The surface of the target that this binder covers is built mostly from helices, with loops at its edge. It carries several arginines, a few small side chains that leave room for close packing, and an aspartate that attracts positive charge. The target is a Peptidase M15A C-terminal domain-containing protein from Phyllobacteriaceae, and the binder is an antibody Fv, a heavy and a light variable domain. Everything said here about structure or binding is computed, not measured in an experiment.

Target sequence: MSTATTLATGVMICGLSVASLYANQAPEAHNPRGLQDLTPDFESKLEVAYTKQTDNVTTNCFPAQLGAVLATLHRRFGKRPVVTSGYRPRSGRSMHAKCKAADIRIPGVNPGQIARYARSLDGIGGVGTYCSTGIVHVDVGPRRDWHYCTRMKKVASLRP
Starting binder, heavy then light: VH: EVQLQQSGAELVKPGASVKLSCTSSGFTFTSSGIQWVKQRPEEGLEWIGRIFPDNGDTKYDPKFQGKATITVDTSSNTAYLQLNSLTSEDTALYYCTRGTLYIPFLFDYWGQGTLVTVSA VL: DIQMTQSPASLSASVGETVTITCRASGNILDHLSWFQQKQGKSPQLLVYSASSLADGVPSRFSGSGSGTQYSLKINSLQPEDFGTYYCQHTFDGTRTFGGGTKLEIK

Modelled complex:
Amino acid sequence: MSTATTLATGVMICGLSVASLYANQAPEAHNPRGLQDLTPDFESKLEVAYTKQTDNVTTNCFPAQLGAVLATLHRRFGKRPVVTSGYRPRSGRSMHAKCKAADIRIPGVNPGQIARYARSLDGIGGVGTYCSTGIVHVDVGPRRDWHYCTRMKKVASLRP
Amino acid sequence: EVQLQQSGAELVKPGASVKLSCTSSGFTFTSSGIQWVKQRPEEGLEWIGRIFPDNGDTKYDPKFQGKATITVDTSSNTAYLQLNSLTSEDTALYYCTRGTLYIPFLFDYWGQGTLVTVSA
Amino acid sequence: DIQMTQSPASLSASVGETVTITCRASGNILDHLSWFQQKQGKSPQLLVYSASSLADGVPSRFSGSGSGTQYSLKINSLQPEDFGTYYCQHTFDGTRTFGGGTKLEIK
């Protein structure tokens, strides 16, 4: 006797749109790519490109440029990045506060490889690494780099 | 369907300037990078530069610094290439291109090309 | 800037043969490499991006490979429609440079 429990569903529609596009060479022209309201809601299309670590991670306001960065990382490394942090409205001047940044990891992929590749992308902004968590930060703001490692000294510094 | 419609052929004199256009349809203009490519007869492809329409950010090949200016008008979904101080070396076919979404290194749609002829 | 050296400049082959075209970058381009096909009188068309990913609708007889500074495009079992000119292009660090092209002609 097995009881099927319907889980609270995050909507699982992300794969359909992209797979349909690729499978058919079908007229993406039938989908109005000129509609700005559909474009900013990239989450359903971008869920093919990445996953969220938890349902609390907010990515639905990501600009197209950040979505393209994540999609490119997916294709390069063969696995979808896991977004551990997206929009953080109370993070001051961070690009996370502007919904222009993602903290990610890619299972089985060295953070340094991810960061080095991301740095070489056109339109990339900040790229940062964190030794203790293996997290890589990518954003589409001003160009900057950082590498935060707590191994040598305990003195905290603001290096985002 | 995605289309990049380019302006018609140009016959111009040396020293003049010309402005070419590339009008987009069937995709979100501000979610794509628009790029320009030069091809002289019997020669290869040369990248001129690109623009991100959402913020106007441009980048050019050093050979085209000062020669080319790329702009956009987002209200008409149109990108422009202006070429200054024309010489016979500027006689070429000029293409506009875009990638899917905001992936500037992925060229997947090309305009039909605009022939510019510089003749005394 | 990263320079691209594409070889051979021209190649004659028969239908059914397998051909390989190479591109060498003057520095590591981290797989930021695309391959294009241009048929006479037509706009270029994307075949491969990110070194080895096939663009939609491209036949599986095309394949890209390589890493670092050396990349290849392989065409298995050449078909009549495959003749034309092939270009590689890097997109590393936001600059973009085409290789010199390889004209593939019917023998």
């Amino acid at each position: 006797m097995s009881t099927a429990t319907t889980l609270a569903t995050g909507v699982m529609i992300c794969g359909l749109s992209v797979a349909s596009l690729y499978a058919n060479q079908a007229p993406e022209a039938h989908n109005p790519r000129g509609l700005q309201d559909l474009t900013p809601d990239f989450e359903s299309k971008l869920e093919v490109a990445y996953t969220k670590q938890t349902d609390n991670v907010t990515t639905n306001c990501f600009p197209a440029q950040l979505g393209a960065v994540l999609a490119t990382l997916h294709r390069r490394f063969g696995k979808r990045p896991v977004v551990t942090s997206g929009y953080r409205p109370r993070s001051g001047r961070s690009m996370h506060a502007k919904c222009k940044a993602a903290d990610i990891r890619i299972p089985g992929v060295n953070p340094g490889q991810i960061a080095r590749y991301a740095r070489s992308l056109d339109g990339i902004g900040g790229v940062g690494t964190y030794c203790s968590t293996g997290i890589v930060h990518v954003d589409v703001g001003p160009r900057r780099d950082w590498h935060y490692c707590t191994r040598m000294k305990k003195v905290a510094s603001l290096r985002p | 369907e995605v289309q990049l419609q380019q302006s018609g052929a140009e016959l111009v004199k040396p020293g003049a300037s010309v402005k070419l256009s590339c009008t987009s349809s069937g995709f979100t203009f501000t979610s794509s990078g628009i790029q320009w490519v030069k091809q002289r007869p019997e020669e290869g492809l040369e990248w001129i530069g690109r623009i991100f329409p959402d913020n106007g950010d441009t980048k050019y090949d050093p050979k085209f610094q000062g020669k080319a200016t790329i702009t956009v008008d987002t209200s008409s979904n149109t990108a422009y290439l202006q070429l200054n101080s024309l010489t016979s070396e500027d006689t070429a076919l000029y293409y506009c291109t875009r990638g899917t979404l905001y992936i500037p290194f992925l060229f997947d749609y090309w305009g039909q090309g605009t022939l510019v002829t510089v003749s005394a | 800037d990263i320079q691209m050296t594409q070889s051979p400049a021209s190649l004659s082959a028969s239908v059914g043969e397998t051909v390989t075209i190479t591109c060498r970058a003057s520095g590591n381009i981290l797989d930021h490499l695309s391959w294009f096909q241009q048929k006479q009188g037509k706009s270029p068309q994307l075949l491969v991006y990110s070194a080895s990913s096939l663009a939609d609708g491209v036949p599986s007889r095309f394949s890209g490979s390589g890493s670092g500074t050396q990349y290849s495009l392989k065409i298995n079992s050449l078909q009549p429609e495959d003749f034309g000119t092939y270009y590689c292009q890097h997109t590393f660090d936001g600059t973009r440079t085409f290789g010199g092209g390889t004209k593939l002609e019917i023998k």

Residues are numbered sequentially along each chain, not by an antibody scheme. In the starting pose, target D122 is held by salt bridges from heavy R50 and light R96, while heavy F52 packs beside it on D122 and G123. Heavy Y102 and I103, in the third heavy loop, lie on target Q65 and A68. The light chain covers the other side: L30 rests on R116 and Y117, D31 forms a salt bridge with R76, H32 hydrogen-bonds to S120, and F92 and D93 also meet S120, D93 through its backbone. This design is the first reference. Each variant below is compared with the reference of the moment, and takes its place only if it scores higher.

The first variant carries the light-chain replacement S50->Y, in the second light loop. It is far less likely to bind, by the model, and the reference stays. S50 has no steady contact with the target, and with Y50 the model no longer settles on a credible way of docking the two proteins. The small serine may simply leave space that a bulky aromatic ring does not, but no contact is available to confirm it.

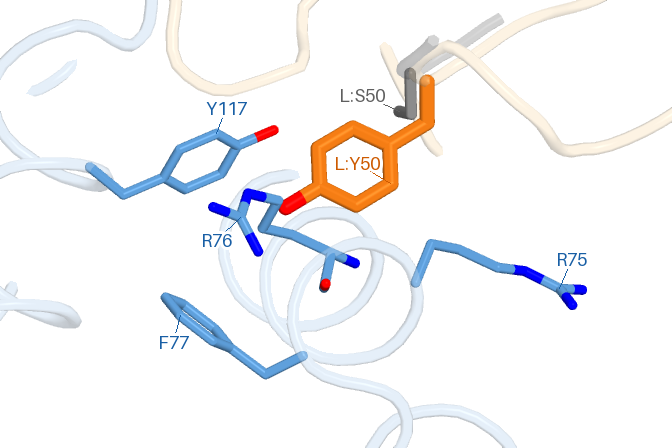
Light S50->Y laid onto the reference pose, with the old side chain in gray, the new one in orange and target residues R75, R76, F77 and Y117 in blue. Throughout, dashed lines are the polar contacts of just the one model drawn; the text follows the consensus of the predictions, so the two can differ.

Heavy L101->E, in the third heavy loop, is the next replacement. Computed binding goes down sharply, so the reference is unchanged. L101 makes no steady contact in this pose, and the variant again leaves the model without a docked arrangement it trusts. Leucine is nonpolar and glutamate is charged, so a likely reason is that this spot does not suit a charge, although the contacts cannot show it.

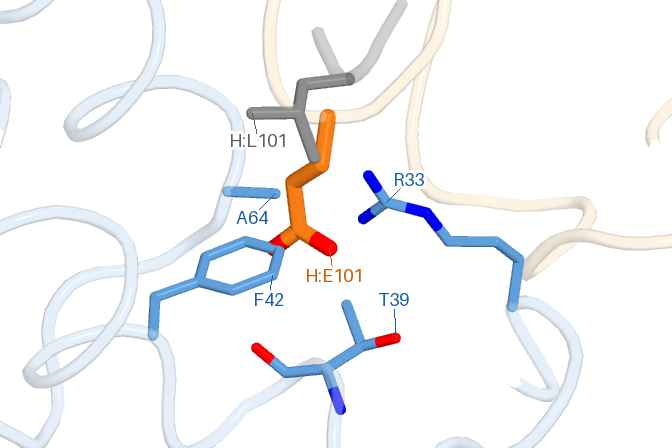
Heavy L101->E laid onto the reference pose, with target residues R33, T39, F42 and A64.

In the first heavy loop, the replacement is F27->I. This variant scores above the reference and becomes the new one. Neither F27 nor I27 has a steady contact with the target. The predicted pose shifts, but nothing in the contacts explains the gain.

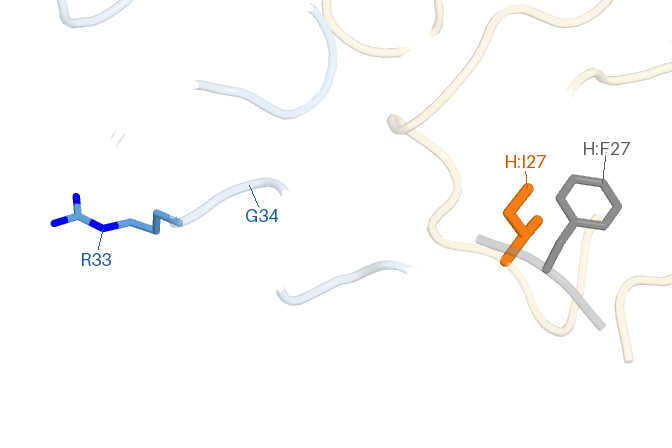
Heavy F27->I, with target residues R33 and G34.

Heavy I103->L exchanges one nonpolar side chain for another of the same size in the third heavy loop. The variant is more likely to bind, by the model, and is carried forward. In the pose it starts from, I103 packs on target R75, and L103 does the same. Along with a shift in the pose, the neighboring heavy Y102 gains a hydrogen bond from its backbone to R75. The different branching of leucine may fit the side of the arginine better, an inference the contact list neither proves nor excludes.

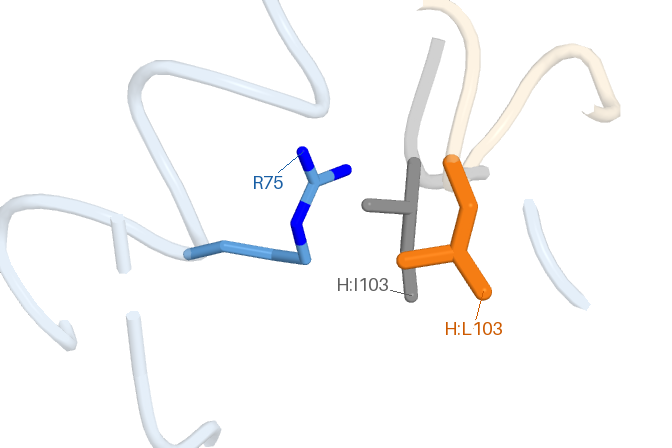
Heavy I103->L, with the old binder laid onto the new pose and target residue R75.

Light R96->G is a replacement in the third light loop. It is expected to reduce affinity severely, and the reference is kept. R96 packs on target D122 and forms a salt bridge with it. Glycine has no side chain to do either, and the model finds no docked pose it can stand behind. Losing the hold on D122 is the probable reason.

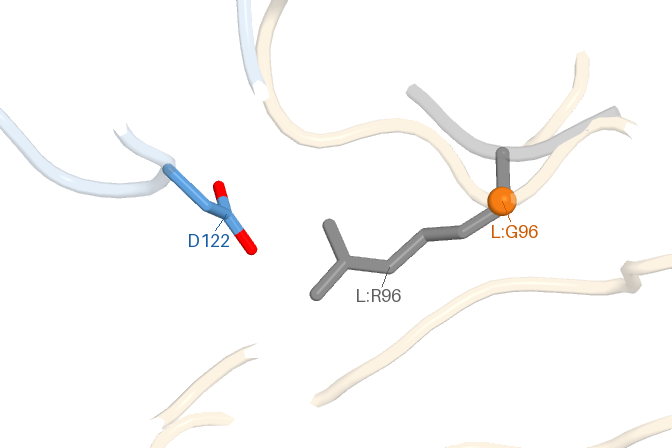
Light R96->G laid onto the reference pose, with target residue D122.

The third heavy loop is changed again with L101->A. Computed binding is about level with the reference, which therefore stays. By now L101 packs on target F42, L46 and A64, whereas the shorter A101 reaches only F42. Heavy Y102 also loses its packing on R75. Against that, heavy D54 now packs on A64 and hydrogen-bonds to its backbone, and light D56 forms a salt bridge with R33. These gains may offset the losses. Alanine is smaller than leucine but still nonpolar, unlike the glutamate tried here earlier.

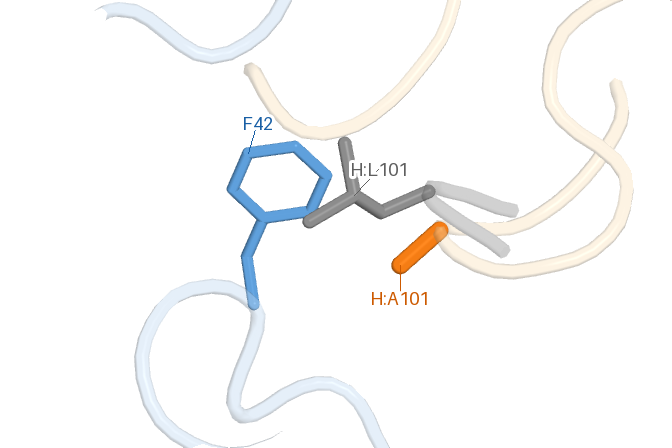
Heavy L101->A, with the old binder laid onto the new pose and target residue F42.

Heavy L103->Q puts a polar side chain where the reference has leucine. The variant scores below the reference and is not kept. Q103 still packs on target R75, so the contact survives in name, but heavy Y102 loses its packing on A71 as the pose shifts. A plausible reading is that a nonpolar side chain suits this buried contact better than a polar amide.

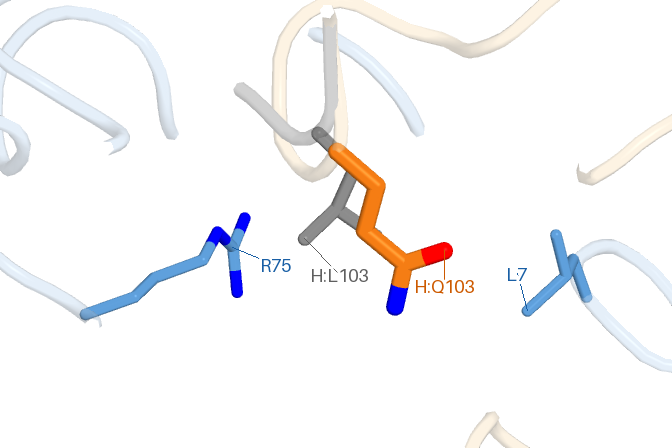
Heavy L103->Q, with the old binder laid onto the new pose and target residues L7 and R75.

Four replacements arrive together in the next variant: heavy L106->T and D108->A, with light D93->E and R96->Y. Together they are expected to enhance affinity, and the variant becomes the reference. The heavy pair has little to do with the target: neither L106 nor T106 has a steady contact, and A108 only brushes H30. On the light chain, D93 has a salt bridge with target R143 and a backbone-to-backbone hydrogen bond with S120. E93 keeps the backbone bond and packs on S120, but the salt bridge is gone. R96 gives up its salt bridge with D122, yet Y96 still packs there and adds a hydrogen bond. This suggests that position 96 needs a side chain able to engage D122, not necessarily a charged one. The gain belongs to the set, since no variant separates the four.

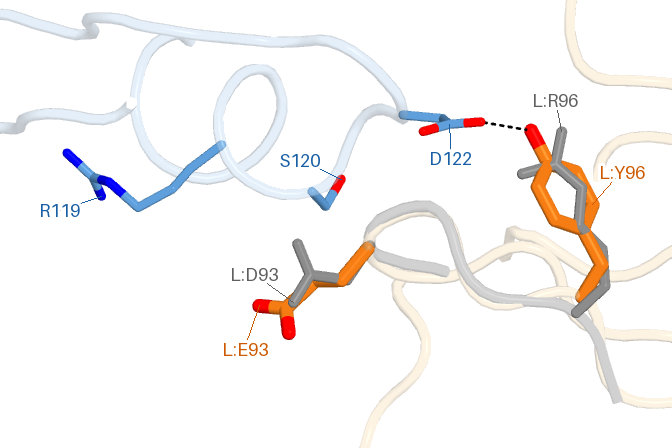
Light D93->E and R96->Y, with the old binder laid onto the new pose and target residues R119, S120 and D122.

Heavy F105->W enlarges an aromatic side chain in the third heavy loop. Computed binding goes down, and the reference stands. F105 packs on target T72, L121 and D122. W105 keeps all three, adds V69 and hydrogen-bonds to the backbone of D122. Elsewhere, the side chain of heavy D54 loses its hydrogen bond to the backbone of Q65. The larger ring may disturb its surroundings more than its own new contacts repay.

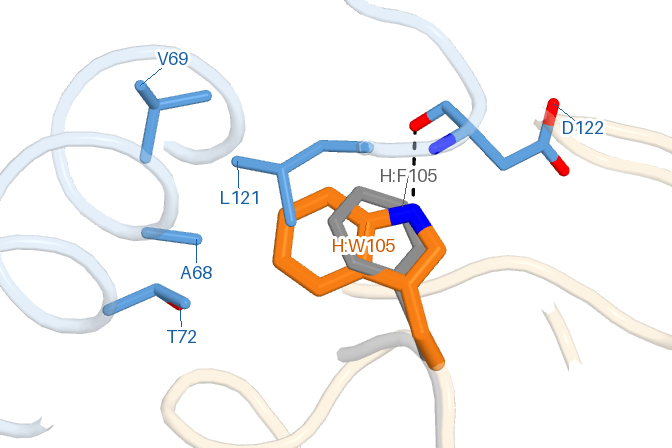
Heavy F105->W, with the old binder laid onto the new pose and target residues A68, V69, T72, L121 and D122.

Light T95->R places a long, positively charged side chain in the third light loop. By the model, this variant is more likely to bind, and it replaces the reference. Neither T95 nor R95 holds a steady contact with the target. What changes is the pose, in which heavy K59 now forms a salt bridge with D122. That extra bond may account for the gain, though how R95 would bring it about is not evident.

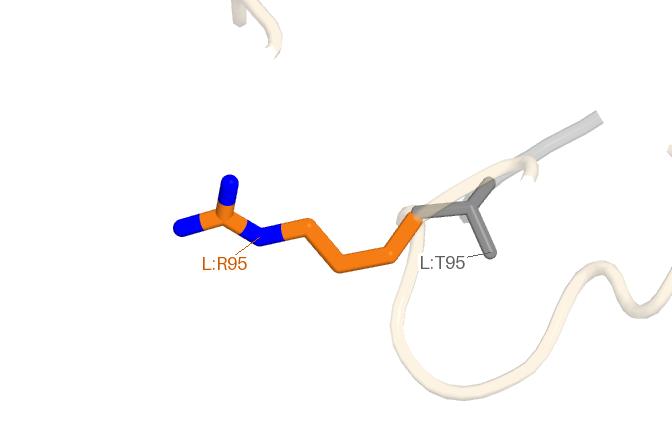
Light T95->R, with no target residue close enough to be drawn.

Next door, light G94->Y swaps the smallest residue for a large aromatic one. The variant scores below the reference and is set aside. G94 lies at the margin of target S120 and D122, and Y94 has only a glancing contact with D122. The salt bridge between heavy K59 and D122 disappears as the pose shifts. The added bulk may be what pushes the chains out of their better arrangement.

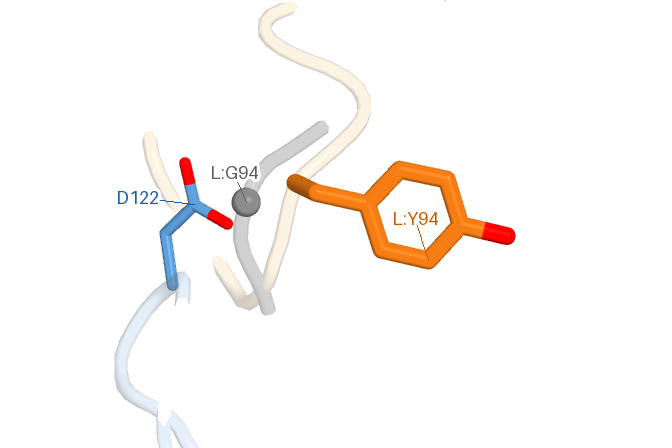
Light G94->Y, with the old binder laid onto the new pose and target residue D122.

Heavy F105->W is tried once more, now in the background that contains light R95. It is less likely to bind, by the model, and the reference does not change. W105 again adds packing, this time on A68 and V69, and again hydrogen-bonds to the backbone of D122. Heavy Y102 also gains contact with K45. In exchange, heavy F52 no longer packs on Q65, and D54 loses its bond to the backbone of Q65. That last loss accompanies tryptophan in both backgrounds, which fits the idea that the larger ring disturbs its neighbors.

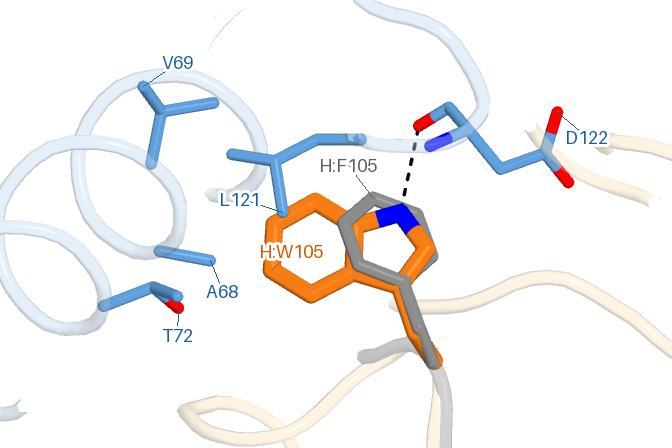
Heavy F105->W in the later reference, with the old binder laid onto the new pose and target residues A68, V69, T72, L121 and D122.

In the first heavy loop, S31->N is a modest increase in size that keeps the side chain polar. Computed binding is essentially unchanged, so the reference remains. S31 only grazes target E43 and A64, while N31 packs on F42. One light contact gives way to another, which may be why so little changes.

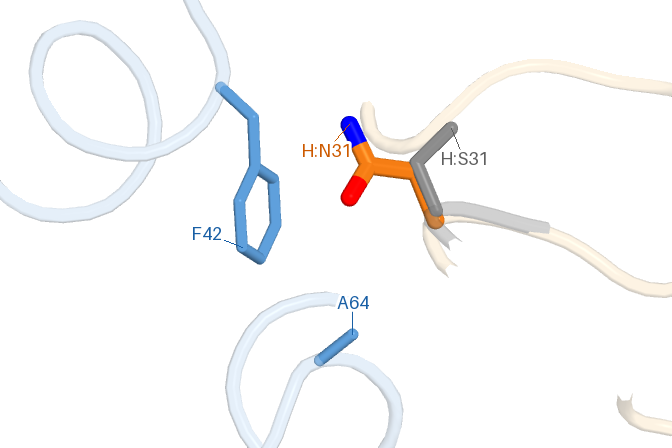
Heavy S31->N, with the old binder laid onto the new pose and target residues F42 and A64.

Heavy Y102->W trades one large aromatic side chain for another. The variant scores on a par with the reference and is not carried forward. Y102 packs on target A71, H74 and R75 and hydrogen-bonds to H74. W102 keeps H74 and R75 and picks up L38, but loses A71 and the hydrogen bond. The new packing may roughly compensate for the lost polar contact.

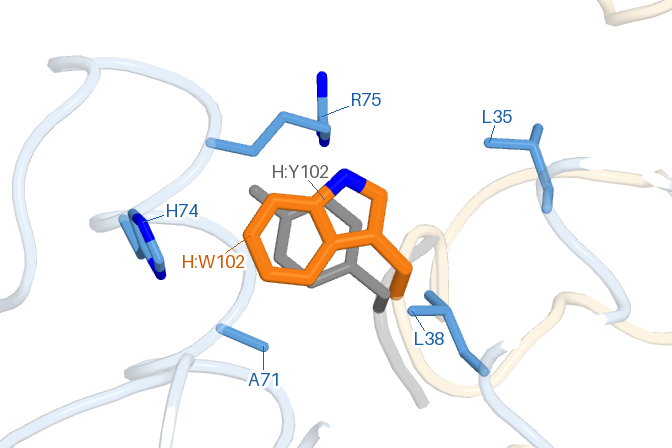
Heavy Y102->W, with the old binder laid onto the new pose and target residues L35, L38, A71, H74 and R75.

The best design overall is therefore the variant that introduced light T95->R. It differs from the start by heavy F27->I, I103->L, L106->T and D108->A, and by light D93->E, T95->R and R96->Y. The model ranks it far above the starting design and is confident of its pose.

Best design, heavy then light: VH: EVQLQQSGAELVKPGASVKLSCTSSGITFTSSGIQWVKQRPEEGLEWIGRIFPDNGDTKYDPKFQGKATITVDTSSNTAYLQLNSLTSEDTALYYCTRGTLYLPFTFAYWGQGTLVTVSA VL: DIQMTQSPASLSASVGETVTITCRASGNILDHLSWFQQKQGKSPQLLVYSASSLADGVPSRFSGSGSGTQYSLKINSLQPEDFGTYYCQHTFEGRYTFGGGTKLEIK

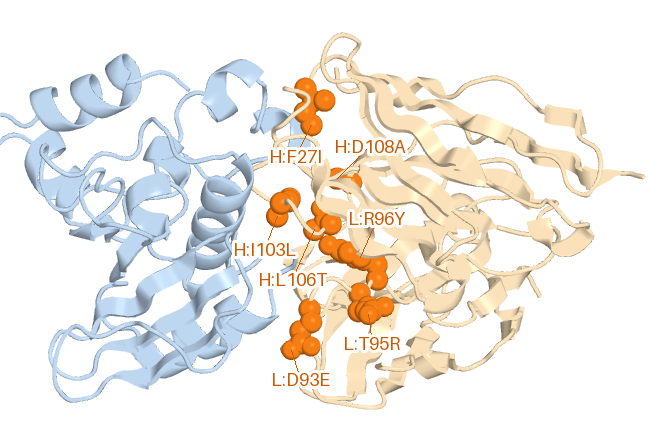
The whole final complex, with the target in pale blue, the binder in pale orange and the side chains that differ from the start as orange spheres.

What the predictions favor on this target is, first, a firm hold on D122. In the final pose, heavy R50 and K59 meet it with positive charge, light Y96 packs on it and hydrogen-bonds to it, and heavy F105 packs against it. At light 96, arginine and tyrosine both engage D122, while glycine is predicted to be very costly; tyrosine's own share in the gain remains unknown because it came with three other replacements.

The helical surface around A68, A71, T72 and R75 favors nonpolar and aromatic side chains from the third heavy loop. Leucine is the best of the three residues tried at 103, ahead of isoleucine and glutamine. Phenylalanine is preferred to tryptophan at 105 in both backgrounds, even though tryptophan makes more contacts of its own. At 102, tyrosine and tryptophan are about equal. Position 101 tolerates alanine in place of leucine, but glutamate is best avoided.

On the light chain, the final pose has D31 paired with R76, H32 bonded to S120 and E93 bonded to S120 through its backbone. None of these was tested alone, so they are contacts to preserve, not proven needs. Tyrosine is unfavorable at light 50 and 94, where serine and glycine are the better choices. Finally, heavy I27 and light R95 are favored without touching the target, a reminder that a replacement can matter through the pose as a whole, and that counting its own contacts is not enough to judge it.